# Side-chain recognition between a minibinder and ribosomal protein bS6

## The starting design

The starting design is a helical minibinder of 66 residues, modelled against the β-sheet of small ribosomal subunit protein bS6 from Candidatus Schekmanbacteria. None of the binders described here has been made or assayed; all structures and effects on binding are predictions.

Target sequence: MKPYEILYIVRPDIDENTIEEKILTKVNQVVEKHNGEILKTEKWGLRKLAYNIKKHEDGYYILYQIKGNPALVTELERNFKINESILRFMTISLKEKDLKKNIAVVELPKEDEI

Starting binder sequence: SAFSRYLYLMLPLFGMSEEDFERMSDRNLRIHARAARALLASGASDARELRRIYRAIERVRRRRAQ

The predicted pose of the binder on its target:
Amino acid sequence: MKPYEILYIVRPDIDENTIEEKILTKVNQVVEKHNGEILKTEKWGLRKLAYNIKKHEDGYYILYQIKGNPALVTELERNFKINESILRFMTISLKEKDLKKNIAVVELPKEDEI
Amino acid sequence: SAFSRYLYLMLPLFGMSEEDFERMSDRNLRIHARAARALLASGASDARELRRIYRAIERVRRRRAQ
């Protein structure tokens, strides 16, 4: 079991109920299937993109921290890749010490500050 | 985690060209180059794309330093 962090961007026209019912539920199912654990789910919300993605100027950001095996991550990424509601995603391996609460969610620079 | 800001900074840049980076400030180029390096050191899943972006940014910075 290894910790991972995944940031993904959902299309801005997908409402929060759909995010909860389709995207987050699917992630829970995949994690459970692989006997993994969701350590943290953070909805960063709608944010202006520094650069447009598929003509969208905004995106809804969601951060996961999970523990699982590589097969869990492979399946999650496959599901994100085929999901038309998800614009971008990236996974990073973490060390146990990196699992601290993500204080940066509240103080992350918006794109207009870069 | 401490890497979340790097993920936030780099995701929108995927697919951008060196021409796009030419329009960025020196400060923004440096910030994104640092973010790409940090993600690569930690084993990010999109290492090939991160390396491409990093190299393109560094070419722009090198030309500006001439």

The binder's first helix lies across the sheet. Its Leu7 and Leu11 meet a largely nonpolar patch around target Leu7, Ile9 and Met90, while its Ser4 and Tyr8 rest against target Trp44. Binder Ser1 and Phe3 sit near target Leu94, and binder Leu13 and Met16 reach Tyr51 in a target loop. Farther along the binder, Ser45 forms a backbone-to-backbone hydrogen bond with target Thr91.

Each trial is compared with the working design, the best one so far, which at first is the starting design.

## Trial 1: Leu7Arg

Binder Leu7 sits among target Glu5, Leu7, Met90 and Ile92. With arginine in its place, computed binding goes down sharply, and the change is dropped. No reliable bound arrangement emerges, so new contacts cannot be assigned. Burying a charge among mostly nonpolar groups probably costs more than the nearby glutamate can repay.

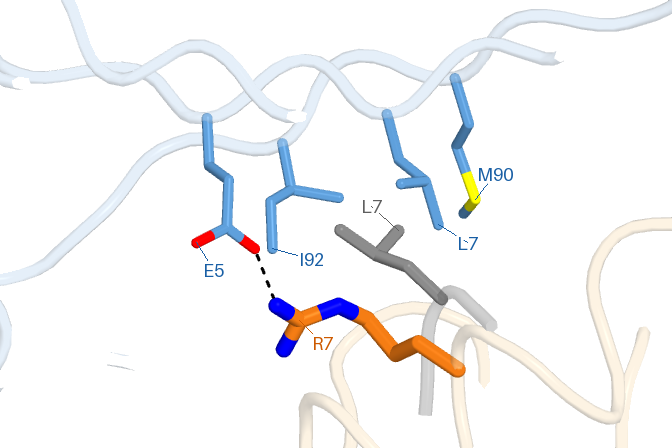
Leu7Arg beside target Glu5, Leu7, Met90 and Ile92, with the old side chain gray, the new one orange and target residues blue. In every panel, a dashed line is a polar contact in that particular model; the text goes by what most predictions agree on, which may be fewer bonds.

## Trial 2: Phe3Tyr and Tyr8Thr

In the first helix, binder Phe3 touches target Ile92 and Leu94, and binder Tyr8 spans target Trp44, Arg47, Tyr61 and Leu108. The variant with Tyr3 and Thr8 scores below the working design and is set aside. Tyr3 keeps the same neighbours, whereas Thr8 retains only target Leu108. Lost aromatic packing is a plausible cause, though this trial alone cannot divide the cost.

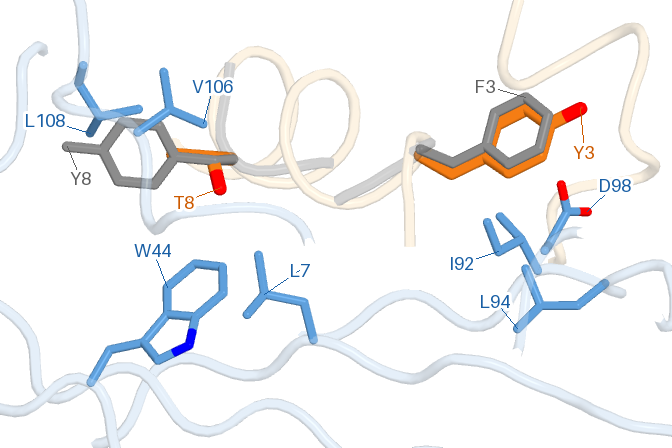
Phe3Tyr and Tyr8Thr among target residues including Trp44, Ile92, Leu94 and Leu108.

## Trial 3: Ser1Gln

The binder's terminal Ser1 hydrogen-bonds to target Glu5 and lies against target Leu94 and Asp98. Glutamine here is predicted to weaken binding, so serine stays. Gln1 finds no lasting partner, although the backbone of binder Ser4 now bonds to target Glu5. Serine's short reach may let its side chain and backbone engage the same carboxylate.

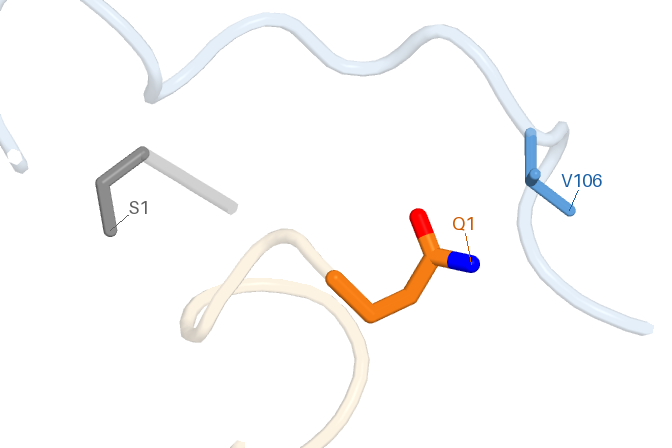
Ser1Gln near target Val106, with the old binder superimposed on the new pose.

## Trial 4: Leu7Phe

Phenylalanine puts an aromatic ring where binder Leu7 meets target Glu5, Leu7, Met90 and Ile92. The variant is a far poorer predicted binder, and leucine remains. Its placement on the target is too uncertain to interpret. Since both side chains are nonpolar, the likely difficulty is the size and flat shape of the ring.

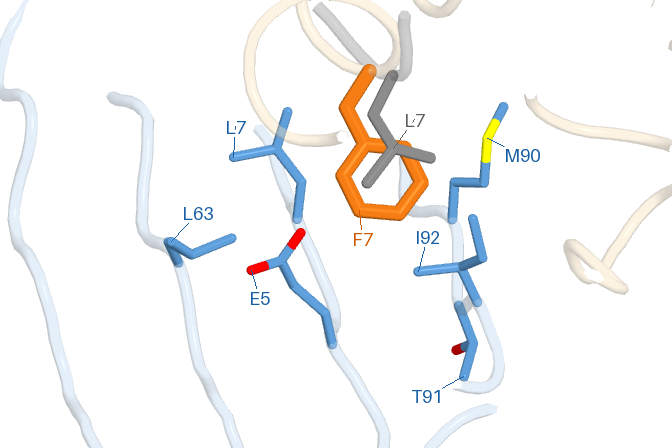
Leu7Phe with target Glu5, Leu7, Leu63, Met90, Thr91 and Ile92.

## Trial 5: Tyr8Thr

Threonine now replaces binder Tyr8 as the only change, removing the ring that contacts target Trp44, Arg47, Tyr61 and Leu108. Computed binding goes down, and tyrosine is retained. Thr8 merely grazes target Leu7, Trp44 and Tyr61. It seems too short to cover this broad surface, and its β-branched shape is also less suited to a helix.

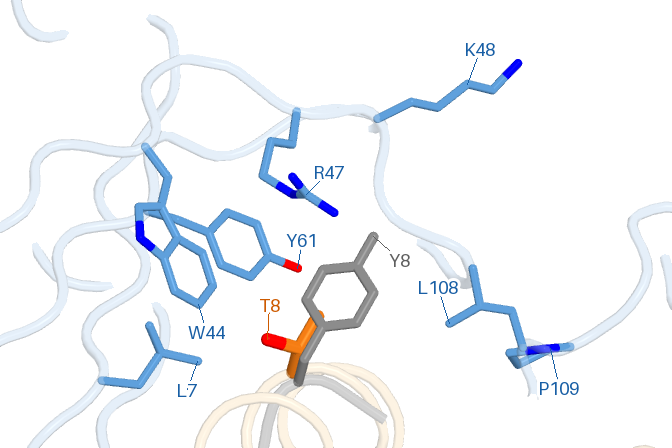
Tyr8Thr with target residues including Trp44, Arg47, Tyr61 and Leu108.

## Trial 6: Phe14Tyr

Binder Phe14, in the loop after the first helix, leans on target Arg88 and Met90. Tyrosine scores about level with the working design and is not adopted. It preserves both contacts, and its backbone gains a hydrogen bond to target Arg88 as that of binder Leu11 loses one. The exchange appears roughly even.

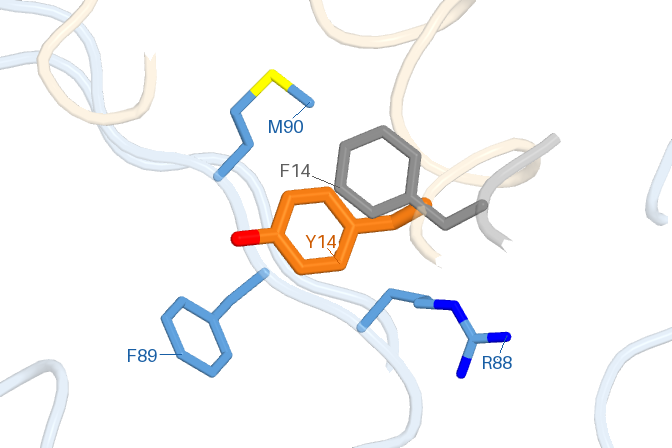
Phe14Tyr next to target Arg88, Phe89 and Met90.

## Trial 7: Leu11Phe

Binder Leu11 nestles against target Leu7, Ile9, Phe89 and Met90, with its backbone bonded to target Arg88. Phenylalanine makes a poorer predicted binder and is discarded. The ring keeps those partners, but contacts shift elsewhere: binder His32 reaches target Tyr51, while binder Ser1 leaves target Leu94 and binder Leu39 leaves target Met90. The extra bulk may nudge the binder into a less favorable seating.

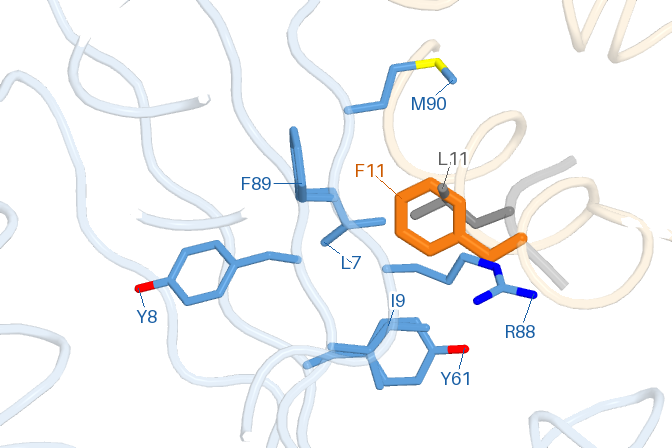
Leu11Phe amid target residues including Leu7, Ile9, Arg88, Phe89 and Met90.

## Trial 8: Arg5Phe and Ala44Ile

Binder Arg5, in the first helix, has no persistent target partner, and binder Ala44, in a loop, only brushes target Met90, Thr91 and Ile92. Phenylalanine and isoleucine at these positions are together predicted to weaken binding, and neither is kept. Phe5 reaches target Leu108 and Pro109, and Ile44 meets target Ile92, but binder Leu39 and Ser45 lose packing against the sheet. The new contacts may not repay the disturbed ones, and either change could be responsible.

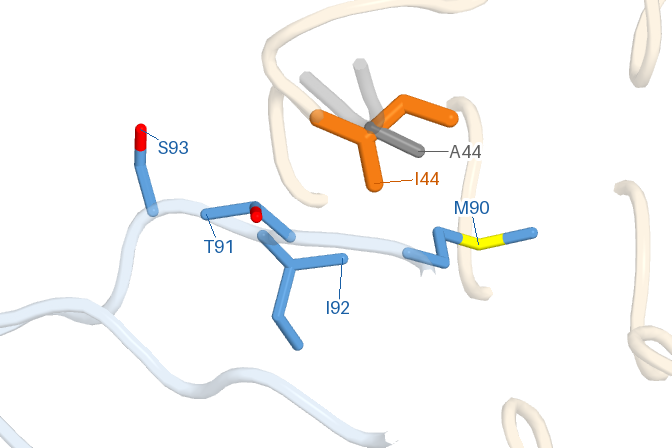
Ala44Ile beside target Met90, Thr91, Ile92 and Ser93.

## Trial 9: Leu9Phe

Leu9, in the binder's first helix, touches Ile114 at the end of the target chain. The phenylalanine variant scores below the working design, so leucine stays. The ring contacts target Pro109 instead, a trade of nonpolar partners that does not clearly explain the loss.

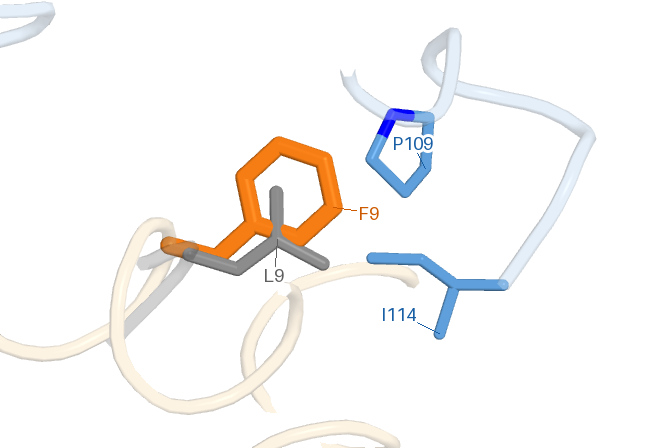
Leu9Phe with target Pro109 and Ile114.

## Trial 10: Phe3Pro and Leu11Phe

Proline replaces binder Phe3, which covers target Ile92 and Leu94, while phenylalanine replaces binder Leu11 over target Leu7, Ile9, Phe89 and Met90. Computed binding goes down steeply, and both changes are dropped. The complex has no dependable predicted structure. Leu11Phe alone costs less, suggesting that proline adds damage, perhaps by removing the ring's packing and altering the start of the helix.

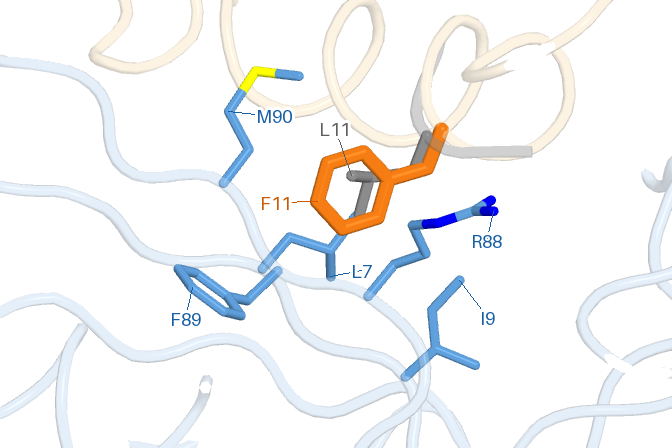
Leu11Phe with target Leu7, Ile9, Arg88, Phe89 and Met90, the variant overlaid on the earlier design's pose.

## Trial 11: Ala44Ser

Serine adds a hydroxyl to binder Ala44, which skims target Met90, Thr91 and Ile92. Computed binding is essentially unchanged, and the working design stands. Ser44 touches the same residues just as lightly. Binder Gly43 gains a backbone hydrogen bond with target Ser93 while binder Ser45 loses part of its contact with target Thr91, effects that may cancel.

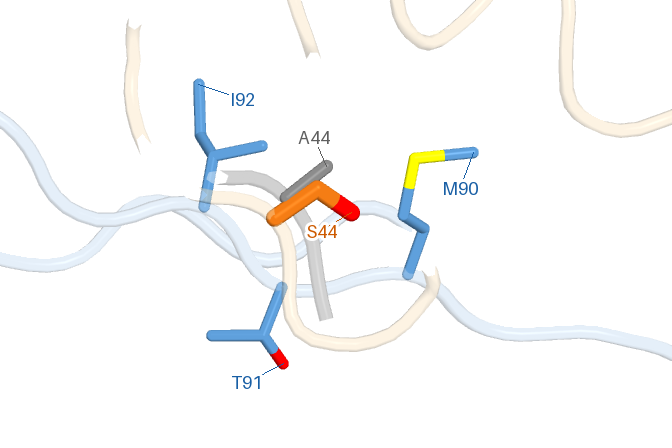
Ala44Ser alongside target Met90, Thr91 and Ile92.

## Trial 12: Ser4Arg and Phe14Leu

Binder Ser4 rests on target Trp44, and binder Phe14 on target Arg88 and Met90. Changing them to arginine and leucine is predicted to strengthen binding, and both enter the working design.

Arg4 forms salt bridges with target Glu5 and Glu42 and lies along target Trp44 and Leu63. Leu14 keeps the old ring's partners and adds a backbone hydrogen bond to target Arg88, while binder Ser1 and Phe3 slip away from target Leu94. Arginine's long stem and charged tip plausibly suit a nonpolar surface bordered by acids, but the gain cannot be assigned to either change separately.

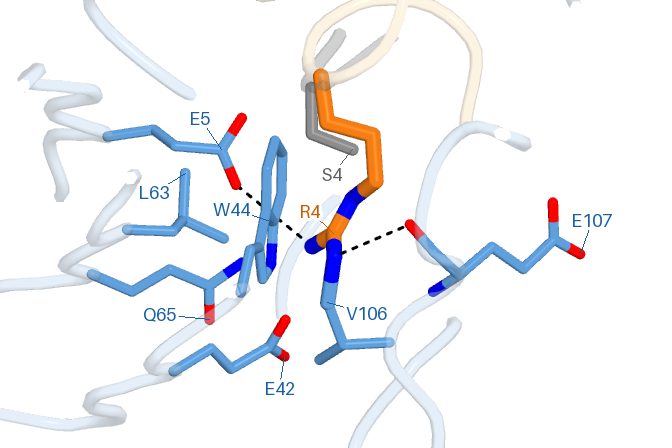
Ser4Arg among target residues including Glu5, Glu42, Trp44 and Leu63.

## Trial 13: Ala44Val

In the new working design, binder Ala44 contacts target Met90. Valine gives a better predicted binder and is carried forward. Val44 has the same partner, while binder Ser1 recovers its backbone bond to target Glu5 and touches target Leu94 and Asp98. Binder Arg4 gives up its salt bridge to that glutamate.

A modest gain in nonpolar volume, which serine does not supply, may improve the loop's fit. Isoleucine appears only alongside Arg5Phe in an earlier design, so it sets no firm size limit.

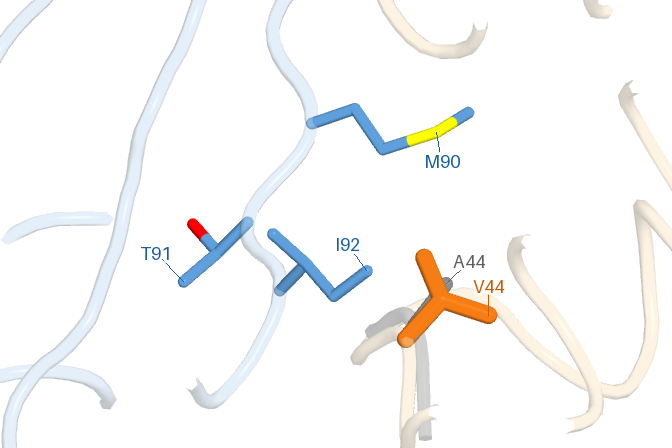
Ala44Val against target Met90, Thr91 and Ile92.

## Trial 14: Phe3Tyr

Tyrosine adds a hydroxyl to binder Phe3, which again lies on target Ile92 and Leu94. The variant scores below the working design, and phenylalanine remains. Tyr3 keeps both partners, so the contacts offer little explanation. One possibility is that the hydroxyl sheds water without gaining a hydrogen bond in return.

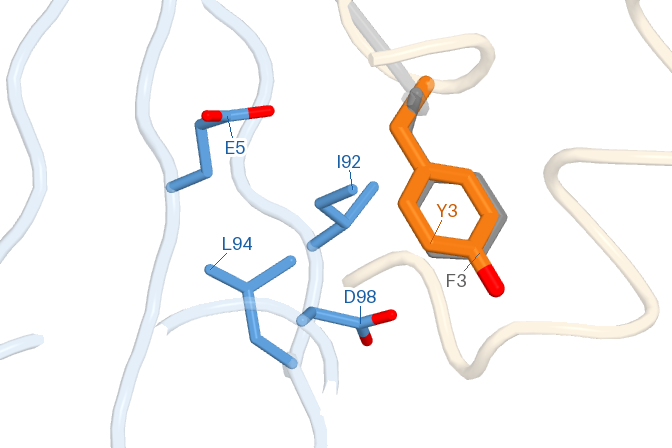
Phe3Tyr with target Glu5, Ile92, Leu94 and Asp98.

## Trial 15: Leu7Arg

Arginine replaces binder Leu7 in the updated working design, where the leucine touches target Glu5, Leu7 and Met90. The change is predicted to weaken binding greatly and is rejected. Arg7 forms a salt bridge with target Glu5 and a hydrogen bond to its backbone, but binder Ser1 loses its own bonds to that residue. The new ion pair probably cannot offset both this displacement and a charge on the nonpolar patch.

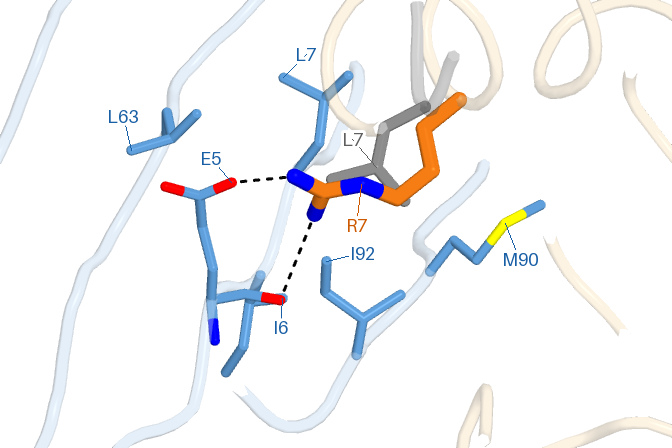
Leu7Arg surrounded by target Glu5, Ile6, Leu7, Leu63, Met90 and Ile92.

## Trial 16: Leu7Met and Leu39Ala

Methionine takes the place of binder Leu7 against target Glu5, Leu7 and Met90. Alanine shortens binder Leu39, which lightly touches target Met90 and Ile92 from the third helix. The pair scores far below the working design, and both leucines stay.

Met7 contacts target Leu7, Met90 and Ile92, Ala39 makes no stable contact, and binder Ser1 loses its bonds to target Glu5. Flexible methionine may fit less snugly, or alanine may deprive the binder's fold of support; the two effects are not separated.

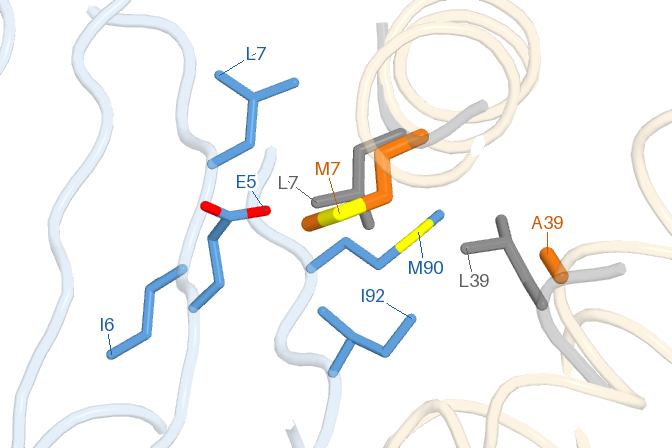
Leu7Met and Leu39Ala with target Glu5, Ile6, Leu7, Met90 and Ile92.

## Trial 17: Phe3Tyr and Pro12Gln

Binder Phe3 covers target Ile92 and Leu94, while binder Pro12, late in the first helix, meets target Tyr51. With tyrosine and glutamine substituted, the variant is a much poorer predicted binder and is set aside.

Tyr3 retains its neighbours. Gln12 touches target Leu49 and hydrogen-bonds to target Tyr61 and the backbone of target Ala50 and Tyr51, but binder Tyr8 comes off target Trp44. The loss exceeds that from Phe3Tyr alone, suggesting that glutamine contributes, perhaps because its hydrogen bonds merely replace bonds to water while disturbing nearby packing.

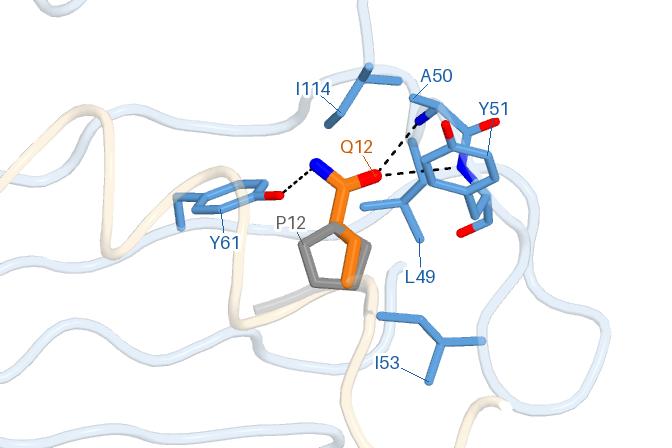
Pro12Gln near target residues including Leu49, Ala50, Tyr51 and Tyr61.

## Trial 18: Ser42Val

Binder Ser42, at the end of the third helix, lies against target Ile92. With valine there, computed binding goes up, and the change joins the working design. Val42 meets the same isoleucine, and its hydrocarbon surface is probably a better match for that partner than a hydroxyl.

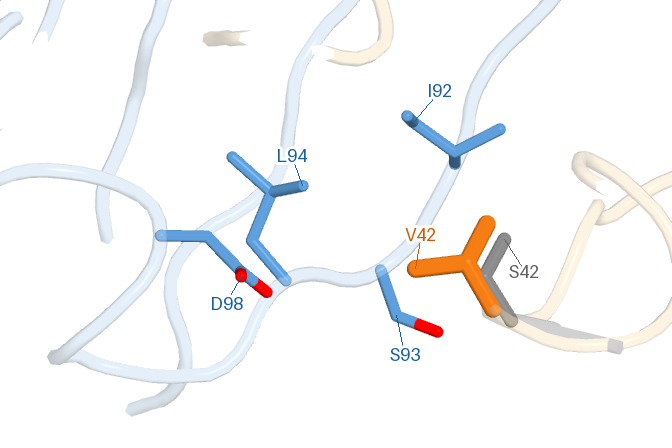
Ser42Val beside target Ile92, Ser93, Leu94 and Asp98.

## The final design: Ser4Arg, Phe14Leu, Ser42Val and Ala44Val

The best design carries these four changes. It is a far better predicted binder than the starting design, and its interface is modelled with confidence.

Final binder sequence: SAFRRYLYLMLPLLGMSEEDFERMSDRNLRIHARAARALLAVGVSDARELRRIYRAIERVRRRRAQ

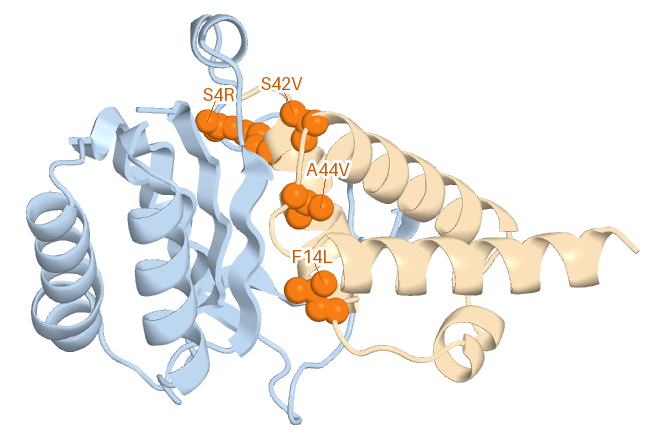
The whole final complex, with the target pale blue, the binder pale orange and side chains that differ from the start as orange spheres.

## What the target wants from a binder

The predictions favor closely fitted aliphatic side chains over target Leu7, Ile9, Met90 and Ile92. Leucine is preferred to the alternatives tried at binder positions 7 and 11, and position 7 is especially intolerant of arginine or phenylalanine. Valines at binder positions 42 and 44 extend this nonpolar contact, while binder Gly43 and Ser45 pair with the backbone of the target strand.

Around that centre, the models favor small, hydrogen-bonding Ser1 at target Glu5, nonpolar Phe3 over target Ile92 and Leu94, and aromatic Tyr8 against target Trp44 and Tyr61. Binder Arg4 and Leu14 are favored as a pair, with the arginine ending up on target Trp44 and salt-bridged to target Glu42, despite the like charge of target Lys40 nearby.

The predictions argue against phenylalanine in place of the first helix's leucines at 7, 9 and 11, a hydroxyl on binder Phe3, and new polar bonds that displace established contacts. They reward side chains that match the local surface while leaving the central leucines seated.